Side-chain requirements of a minibinder against a bacterial pyrophosphokinase

The surface covered by the binder comprised an exposed strand edge, a neighbouring helix and several loops of 2-amino-4-hydroxy-6-hydroxymethyldihydropteridine pyrophosphokinase from Burkholderiales. Nothing was measured in the laboratory: all structures and outcomes were computed predictions.

Target sequence: MKDRKKSYIALGANLGNPEQTLHQAIHVMSQTPGIVVNKISSFYQTAPIDSKGDDYINAVVEIYTTLSPMDLLQTLQKIELDFGRERPYKNAPRTLDLDVLLYEGYQSQDAILTIPHPRMYERAFVLVPLKEIATQEVSDEMLSAVSEQSIFRLSES

Starting binder sequence: MEKVKVGDVYETEEFLVIISDEQRYGLVFVQLYPADSEEGALALDAVRSGEFDEDAENSFYVDLENMTKEELLARAAEVYEILQ

Predicted structure:
């Protein structure tokens, strides 16, 4: 039938200009052969893990892809590396995290690629943006379980 | 230099591309339809009234800022093949 699969990708950044990092990452994904960006969540801000860290900016995108789950993972890893190696858009490049959350019709417990992502259900910074663009993937019970994690929706700038 | 604008329509033998008014984080939502399709014809009529199909399945986000019309159509052809 159709070769394309729906997938959800989590994005995160916390150093330098994390909003700009996510903007550029989504731009790169939108131009990547075999990937179509179909939905983009709002950006969300979460408190740092320690008392001195910068806030994290997180988002989720819905894509369609013809890449296999492993090829998708490898493609996303290459994008992460390019952000670490590229001349910074302003300063030194910041760490970008790209994670495969879900891939249509695929489940795996493989240590290299676990789908559904093993910790997604414990993280408001995944579940809140995912709920925004994929209501059917996140129940009210799941959101309630992470309700004490501080998270704020950012205005689009 | 020709700039792509909201409501612009580009047509090839294979597909129709409509530049919608939706943007997120610097990306523009572009609607894509098979040429000579009923859904494309309805979308064209809607655009003339300033309306866009926010639920269009054959659509994608693209950064138009530094993209020529030719580059847009090349990407649309790639997306069209993926979404078929």

In the starting model of the 84-residue binder, a loop bearing Arg24, Tyr25 and Leu27 lay across target Ile26, Ile40 and Phe43. The binder's fourth strand paired with target Val37, and its second helix covered the area around target Val36. Each candidate was made by swapping residues in the template, the best design up to that point, and was compared with it.

(1) The predicted effect of swapping binder Tyr25 to Gly was weaker binding. The loop tyrosine had rested against target His23, Ile40, Ser42, Phe43 and Glu156 and hydrogen-bonded to the Phe43 backbone. Glycine only grazed His23, suggesting that the ring and its hydroxyl had helped anchor the loop.

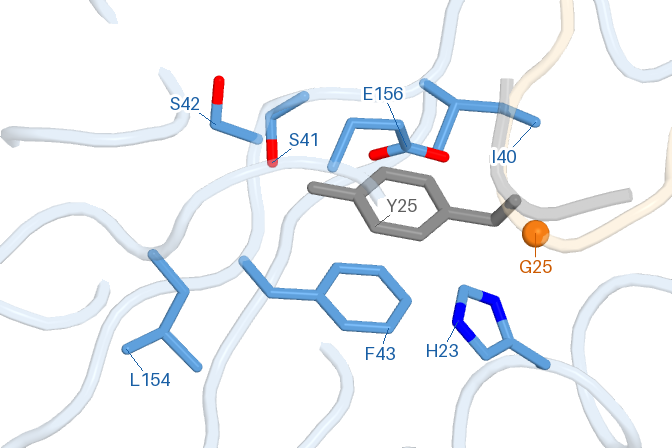
Binder Tyr25 to Gly, with the old side chain gray, the new residue orange and target residues, including His23, Ile40 and Phe43, blue. Dashes in these pictures mark polar contacts in a single prediction; the description keeps to bonds found in a majority of the models.

(2) For Tyr61 to Trp, in the binder's fourth strand, the prediction was essentially unchanged binding, and tyrosine was retained. Tryptophan preserved the backbone pairing with target Val37 and the packing against Val37, Asn38 and Ile40. It exchanged contact with target Lys39 for a hydrogen bond to the Asn38 backbone, so either aromatic ring appeared to serve.

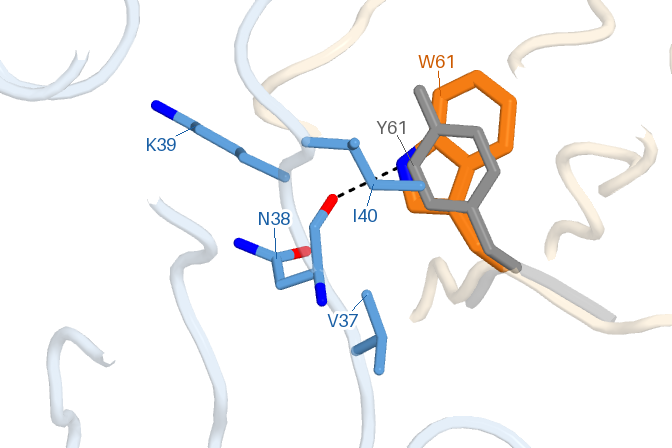
Binder Tyr61 to Trp beside target Val37, Asn38, Lys39 and Ile40.

(3) The binder bearing Glu22 to Lys was predicted to outperform the template, and replaced it. Neither residue at this loop position made steady contact with the target. The charge reversal may have acted at a distance, but the contacts did not explain the gain.

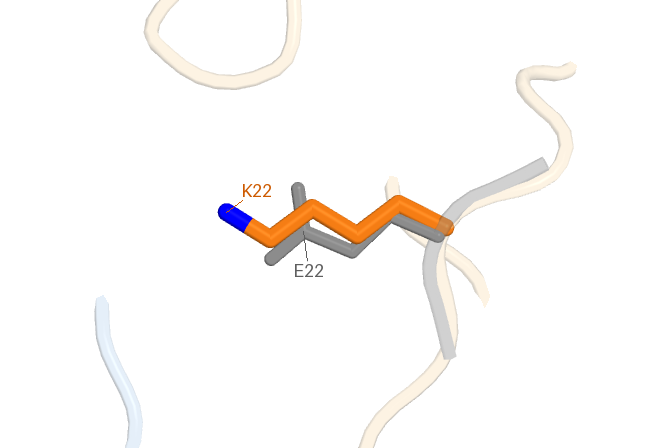
Binder Glu22 to Lys, with no target residue near enough to be drawn.

(4) Much weaker binding was the expected effect of changing binder Arg24 to Glu. Although close to the positive target Arg153, the arginine had formed salt bridges with target Glu132 and Glu156, packed against Ile40, and hydrogen-bonded to Ser42 and the Ile40 backbone. Glutamate lost these interactions and placed a negative charge near Glu156, probably adding repulsion.

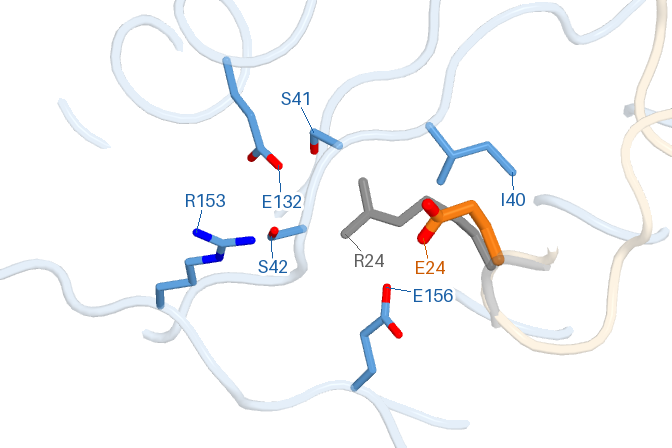
Binder Arg24 to Glu among target Ile40, Ser42, Glu132, Arg153 and Glu156.

(5) The computed call for binder Tyr25 to Glu with Phe29 to Tyr was that binding fell sharply. Glutamate still touched target Phe43, but gave up the ring's other packing and brought like charge near target Glu156. Binder position 29, in the third strand, lost a marginal contact with target Asn38. The loop swap seemed the likelier cause, though the two were not separated.

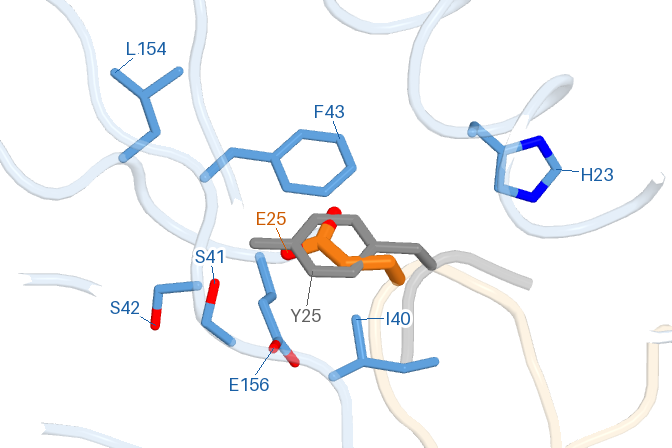
Binder Tyr25 to Glu near target His23, Phe43 and Glu156.

(6) With Arg24 changed to His, the binder fell far short of the template in predicted binding. Histidine lay against target Ile40 and Glu156 and hydrogen-bonded to the latter, but the salt bridges and the bonds to Ser42 and the Ile40 backbone were gone. A shorter, mostly neutral side chain apparently could not replace arginine's reach and charge.

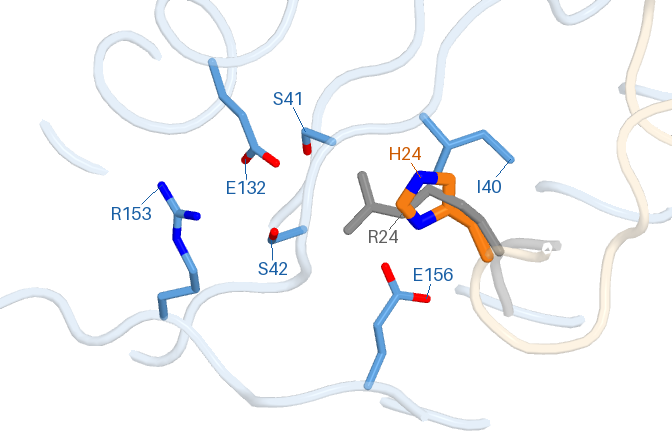
Binder Arg24 to His with target Ile40, Ser42, Glu132 and Glu156.

(7) Swapping binder Arg24 to Gln together with Ser59 to Leu was expected to weaken binding greatly. Glutamine kept the hydrogen bond to the target Ile40 backbone, but neither the bond to Ser42 nor the salt bridges. The leucine, in the fourth strand, merely brushed target Val36, Val37 and Asn38. The result fitted a need for arginine's charge, although leucine may have contributed.

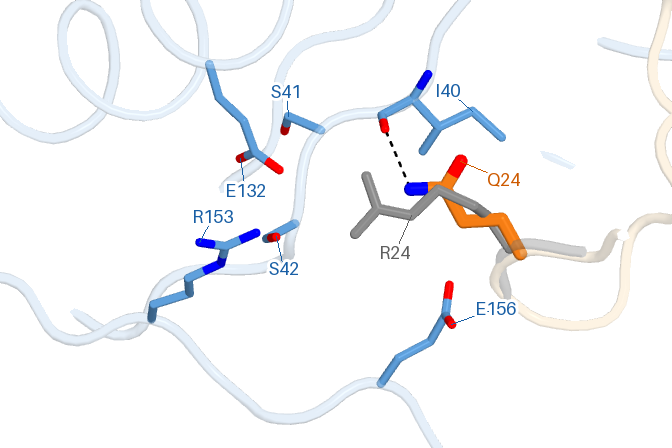
Binder Arg24 to Gln near target Ile40, Glu132 and Glu156.

(8) For Val79 to Thr, in the binder's second helix, predicted binding was down. Both residues packed against target Val36, while elsewhere a few contacts formed and the binder Tyr25 backbone lost its hydrogen bond to target Glu156. Threonine has a hydroxyl where valine has a methyl group, and setting it against a nonpolar side chain plausibly carried a cost.

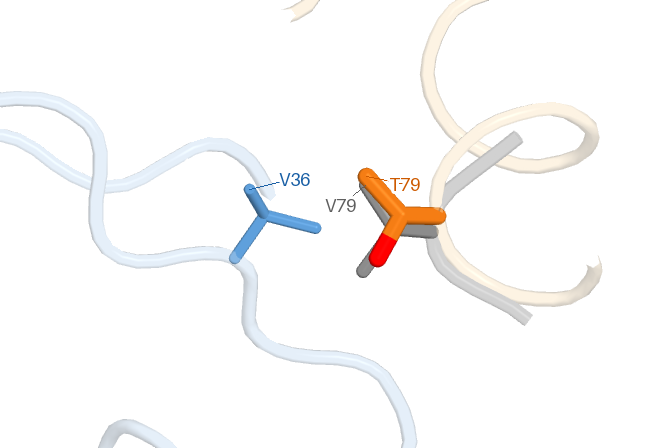
Binder Val79 to Thr beside target Val36.

(9) The binder carrying Arg75 to Trp and Glu78 to Phe was predicted to underperform the template by a wide margin. From the second helix, the arginine had hydrogen-bonded to the target backbone at Ser30 and Ile35, and the glutamate at Gly34. The candidate could not be placed reliably on the target, so its contacts were unknown. Lost polar bonds or added bulk at either position could have been responsible.

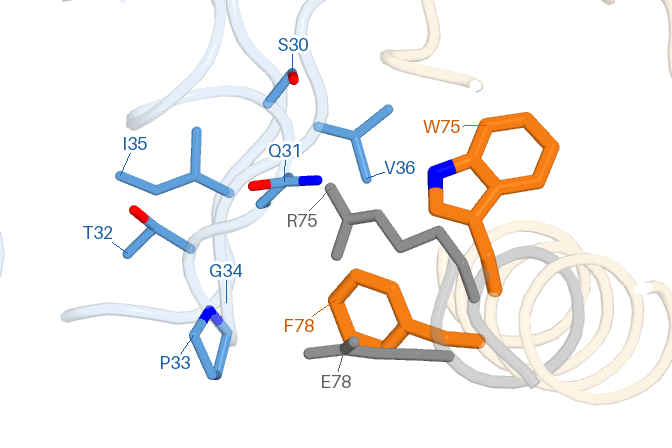
Binder Arg75 to Trp and Glu78 to Phe along target Ser30 through Val36.

(10) The predicted effect of binder Phe29 to Thr with Ile82 to Ser was far weaker binding. The isoleucine, in the second helix, had covered target Gly34, Val36 and Thr66; serine met target Arg4 instead. Binder Leu83 also lost its backbone bond to Arg4 and its packing against target Tyr64. Position 29 gave up only a glancing contact, so loosening of the helix end was the more plausible, though unisolated, cause.

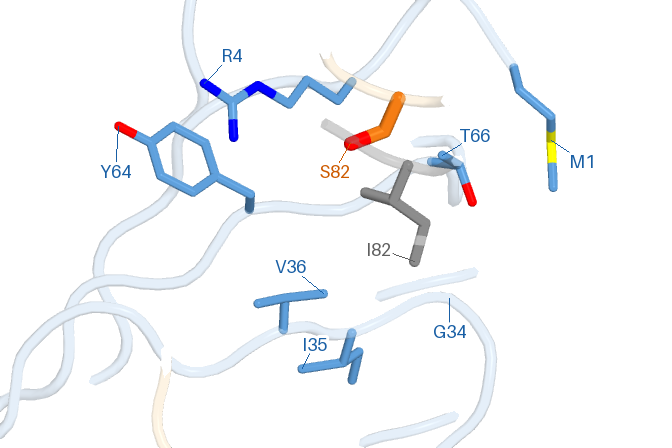
Binder Ile82 to Ser among target Arg4, Gly34, Val36, Tyr64 and Thr66.

(11) The call for binder Ser59 to Ala with Asp63 to Asn was a rise in predicted binding, and this candidate became the template. Where serine had scarcely reached the target, the alanine backbone hydrogen-bonded to target Asn38. The loop asparagine kept aspartate's hydrogen bond and packing with target His27, which also gained a bond to the binder Tyr25 backbone. Closer seating of the strand or removal of a charge may have helped, but neither swap could be credited alone.

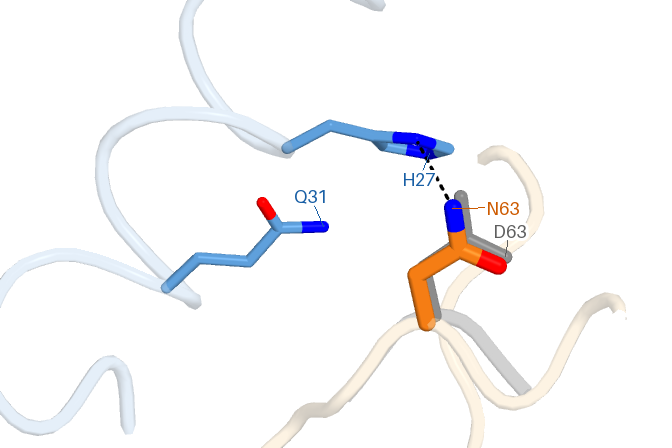
Binder Asp63 to Asn beside target His27 and Gln31.

(12) A binder combining Tyr25 to Gly and Glu57 to Asp trailed the template in modelled binding. Glycine kept a backbone bond to target His27 but none of the ring's packing. Hydrogen bonds from binder Arg24 to target Ser42 and from binder Asn63 to His27 also disappeared. The loop aspartate gained a backbone bond to target Asn38, which apparently did not compensate.

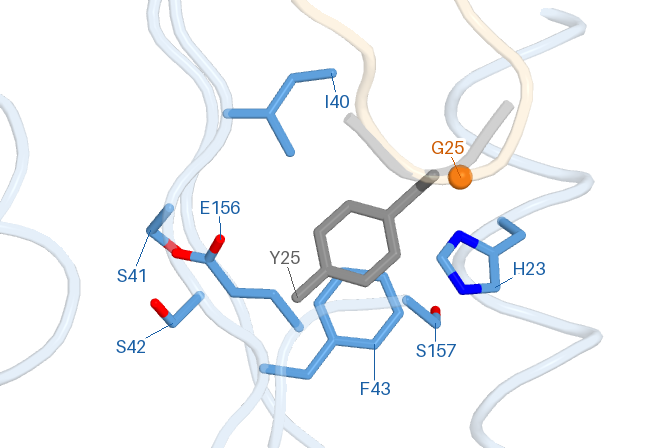
Binder Tyr25 to Gly near target His23, Ile40, Phe43 and Glu156.

(13) The expected consequence of binder Tyr61 to Gln was much weaker binding. Glutamine hydrogen-bonded to the target Asn38 backbone, but the pairing with target Val37 and the packing across Val37, Asn38 and Ile40 were lost, as was the bond from binder Ala59 to Asn38. Since tryptophan had preserved the pairing, a broad aromatic face probably helped hold the strands together.

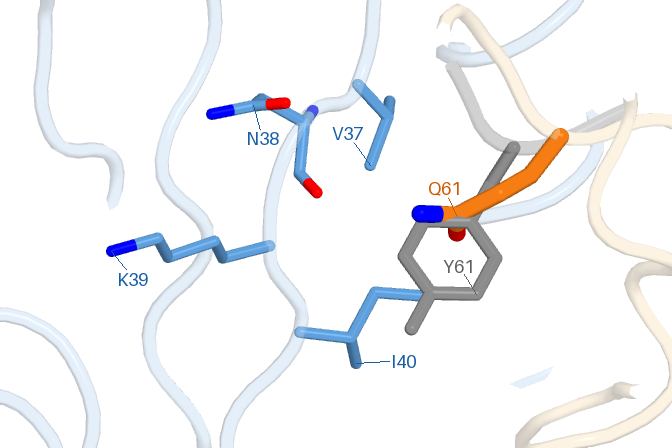
Binder Tyr61 to Gln beside target Val37 through Ile40.

(14) For binder Asp21 to Thr, computed binding was about flat, and the template stood. Neither side chain at this loop position engaged the target steadily. A hydrogen bond appeared between the binder Ala56 backbone and target Asn38, without evident benefit.

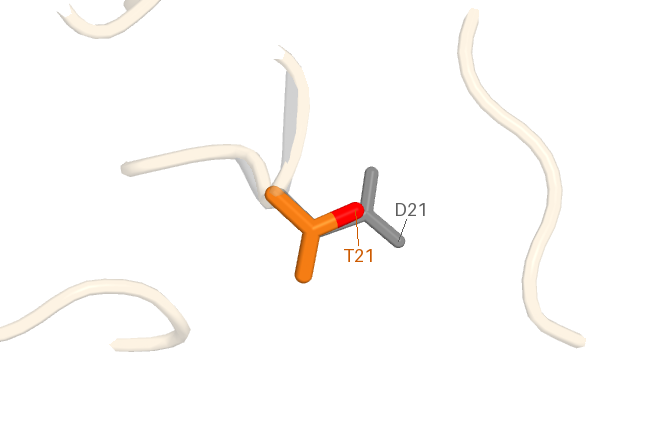
Binder Asp21 to Thr, with no target residue close enough to show.

(15) The binder bearing Tyr25 to Gly and Tyr61 to Trp was modelled as underperforming the template. Tryptophan again maintained the strand contacts, whereas glycine only skimmed target His23 and Ser157. Binder Arg24 gained a bond to the target Ser41 backbone but lost its links to Ser42 and Glu132. The earlier single swaps pointed to glycine as the liability.

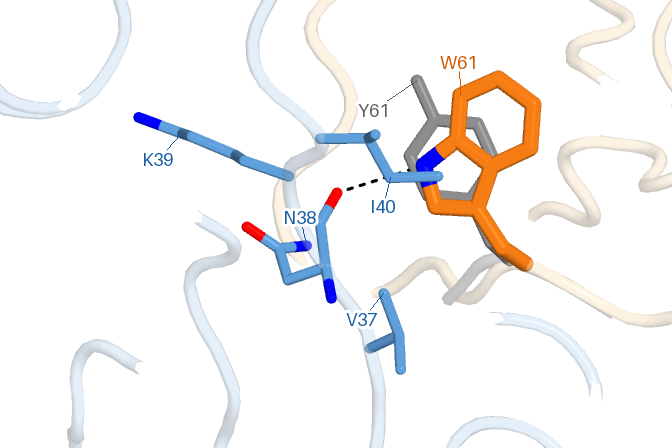
Binder Tyr61 to Trp with target Val37, Asn38 and Ile40.

(16) Binder Arg24 to Glu, now made in the updated template, was expected to weaken binding. The arginine's salt bridges and hydrogen bonds gave way to faint contact with target Ile40 and Ser157. No close approach of like charges appeared this time, suggesting that losing the arginine's interactions was costly in itself.

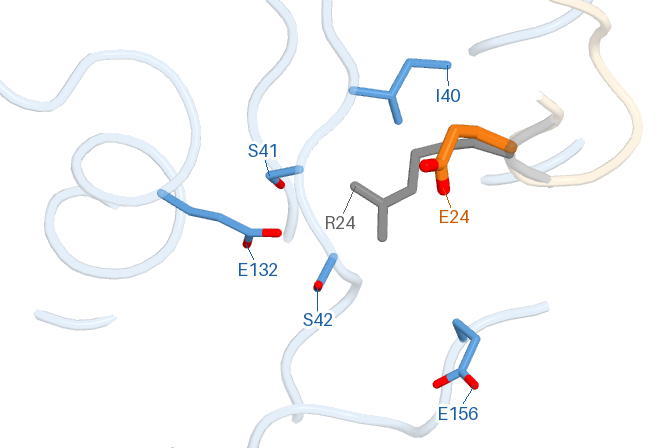
Binder Arg24 to Glu near target Ile40, Ser42, Glu132 and Glu156.

(17) The prediction for binder Tyr25 to Gly alone in this template was that binding went down. Glycine formed a backbone bond with target Ser157, and binder Glu57 another with target Asn38, but the ring's packing vanished. Binder Arg24 also lost its bonds to target Ile40, Ser42 and Glu132, implying that the tyrosine helped position its neighbour.

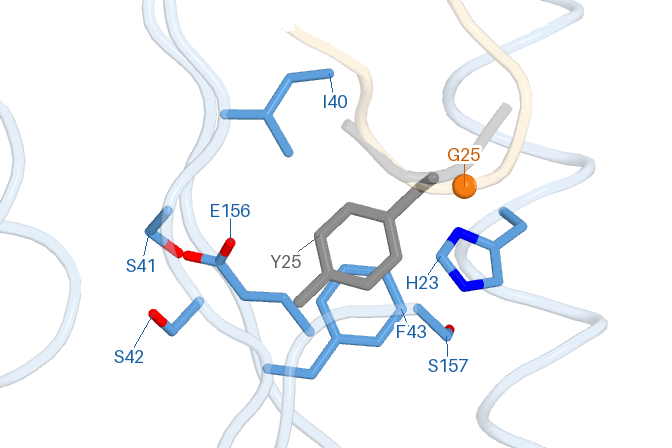
Binder Tyr25 to Gly with target His23, Phe43, Glu156 and Ser157.

(18) The binder with Leu27 changed to Tyr performed far below the template in predicted binding. The loop leucine had nestled against target Ile26 and His27. Tyrosine kept those contacts, reached target Ile40 and hydrogen-bonded to the His23 and His27 backbones. However, binder Tyr25 lost its hold on His27 and Ile40, and binder Ala59 its bond to target Asn38, so the larger ring probably displaced better interactions.

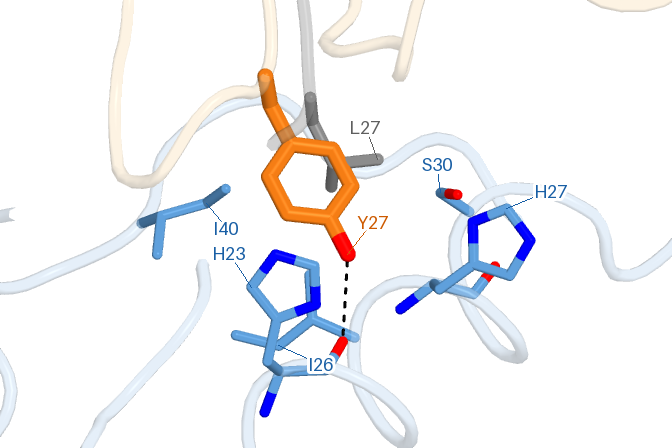
Binder Leu27 to Tyr among target His23, Ile26, His27, Ser30 and Ile40.

The best design overall was candidate 11, which carried Glu22 to Lys, Ser59 to Ala and Asp63 to Asn. Its predicted binding was far better than that of the starting design, and its interface was modelled with confidence.

Final binder sequence: MEKVKVGDVYETEEFLVIISDKQRYGLVFVQLYPADSEEGALALDAVRSGEFDEDAENAFYVNLENMTKEELLARAAEVYEILQ

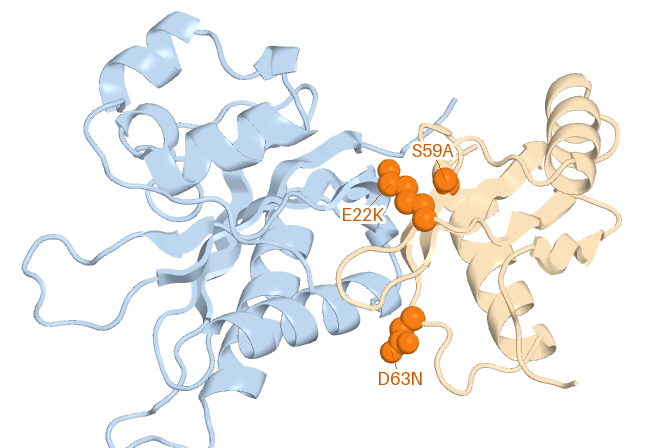
The final complex, with the target pale blue, the binder pale orange and the side chains that differ from the start shown as orange spheres.

The predictions favored a binder whose loop offered a long, positive side chain, Arg24, to target Glu132 and Glu156, and an aromatic one, Tyr25, to the patch around target His23, Ile40 and Phe43. Binder position 27 was better served by leucine than by tyrosine. Along the target's strand edge, either tyrosine or tryptophan suited binder position 61. In the binder's second helix, the models preferred nonpolar Val79 over target Val36 and, on the evidence of paired swaps only, nonpolar Ile82 and polar Arg75 and Glu78, which bonded to the target backbone. Binder Lys22, and Ala59 together with Asn63, were also favored, for less certain reasons.

The changes to avoid, according to the predictions, were acidic or shorter neutral residues at binder position 24, loss of the ring at 25 or 61, added bulk at 27, paired aromatics at 75 and 78, and small polar side chains facing target Val36.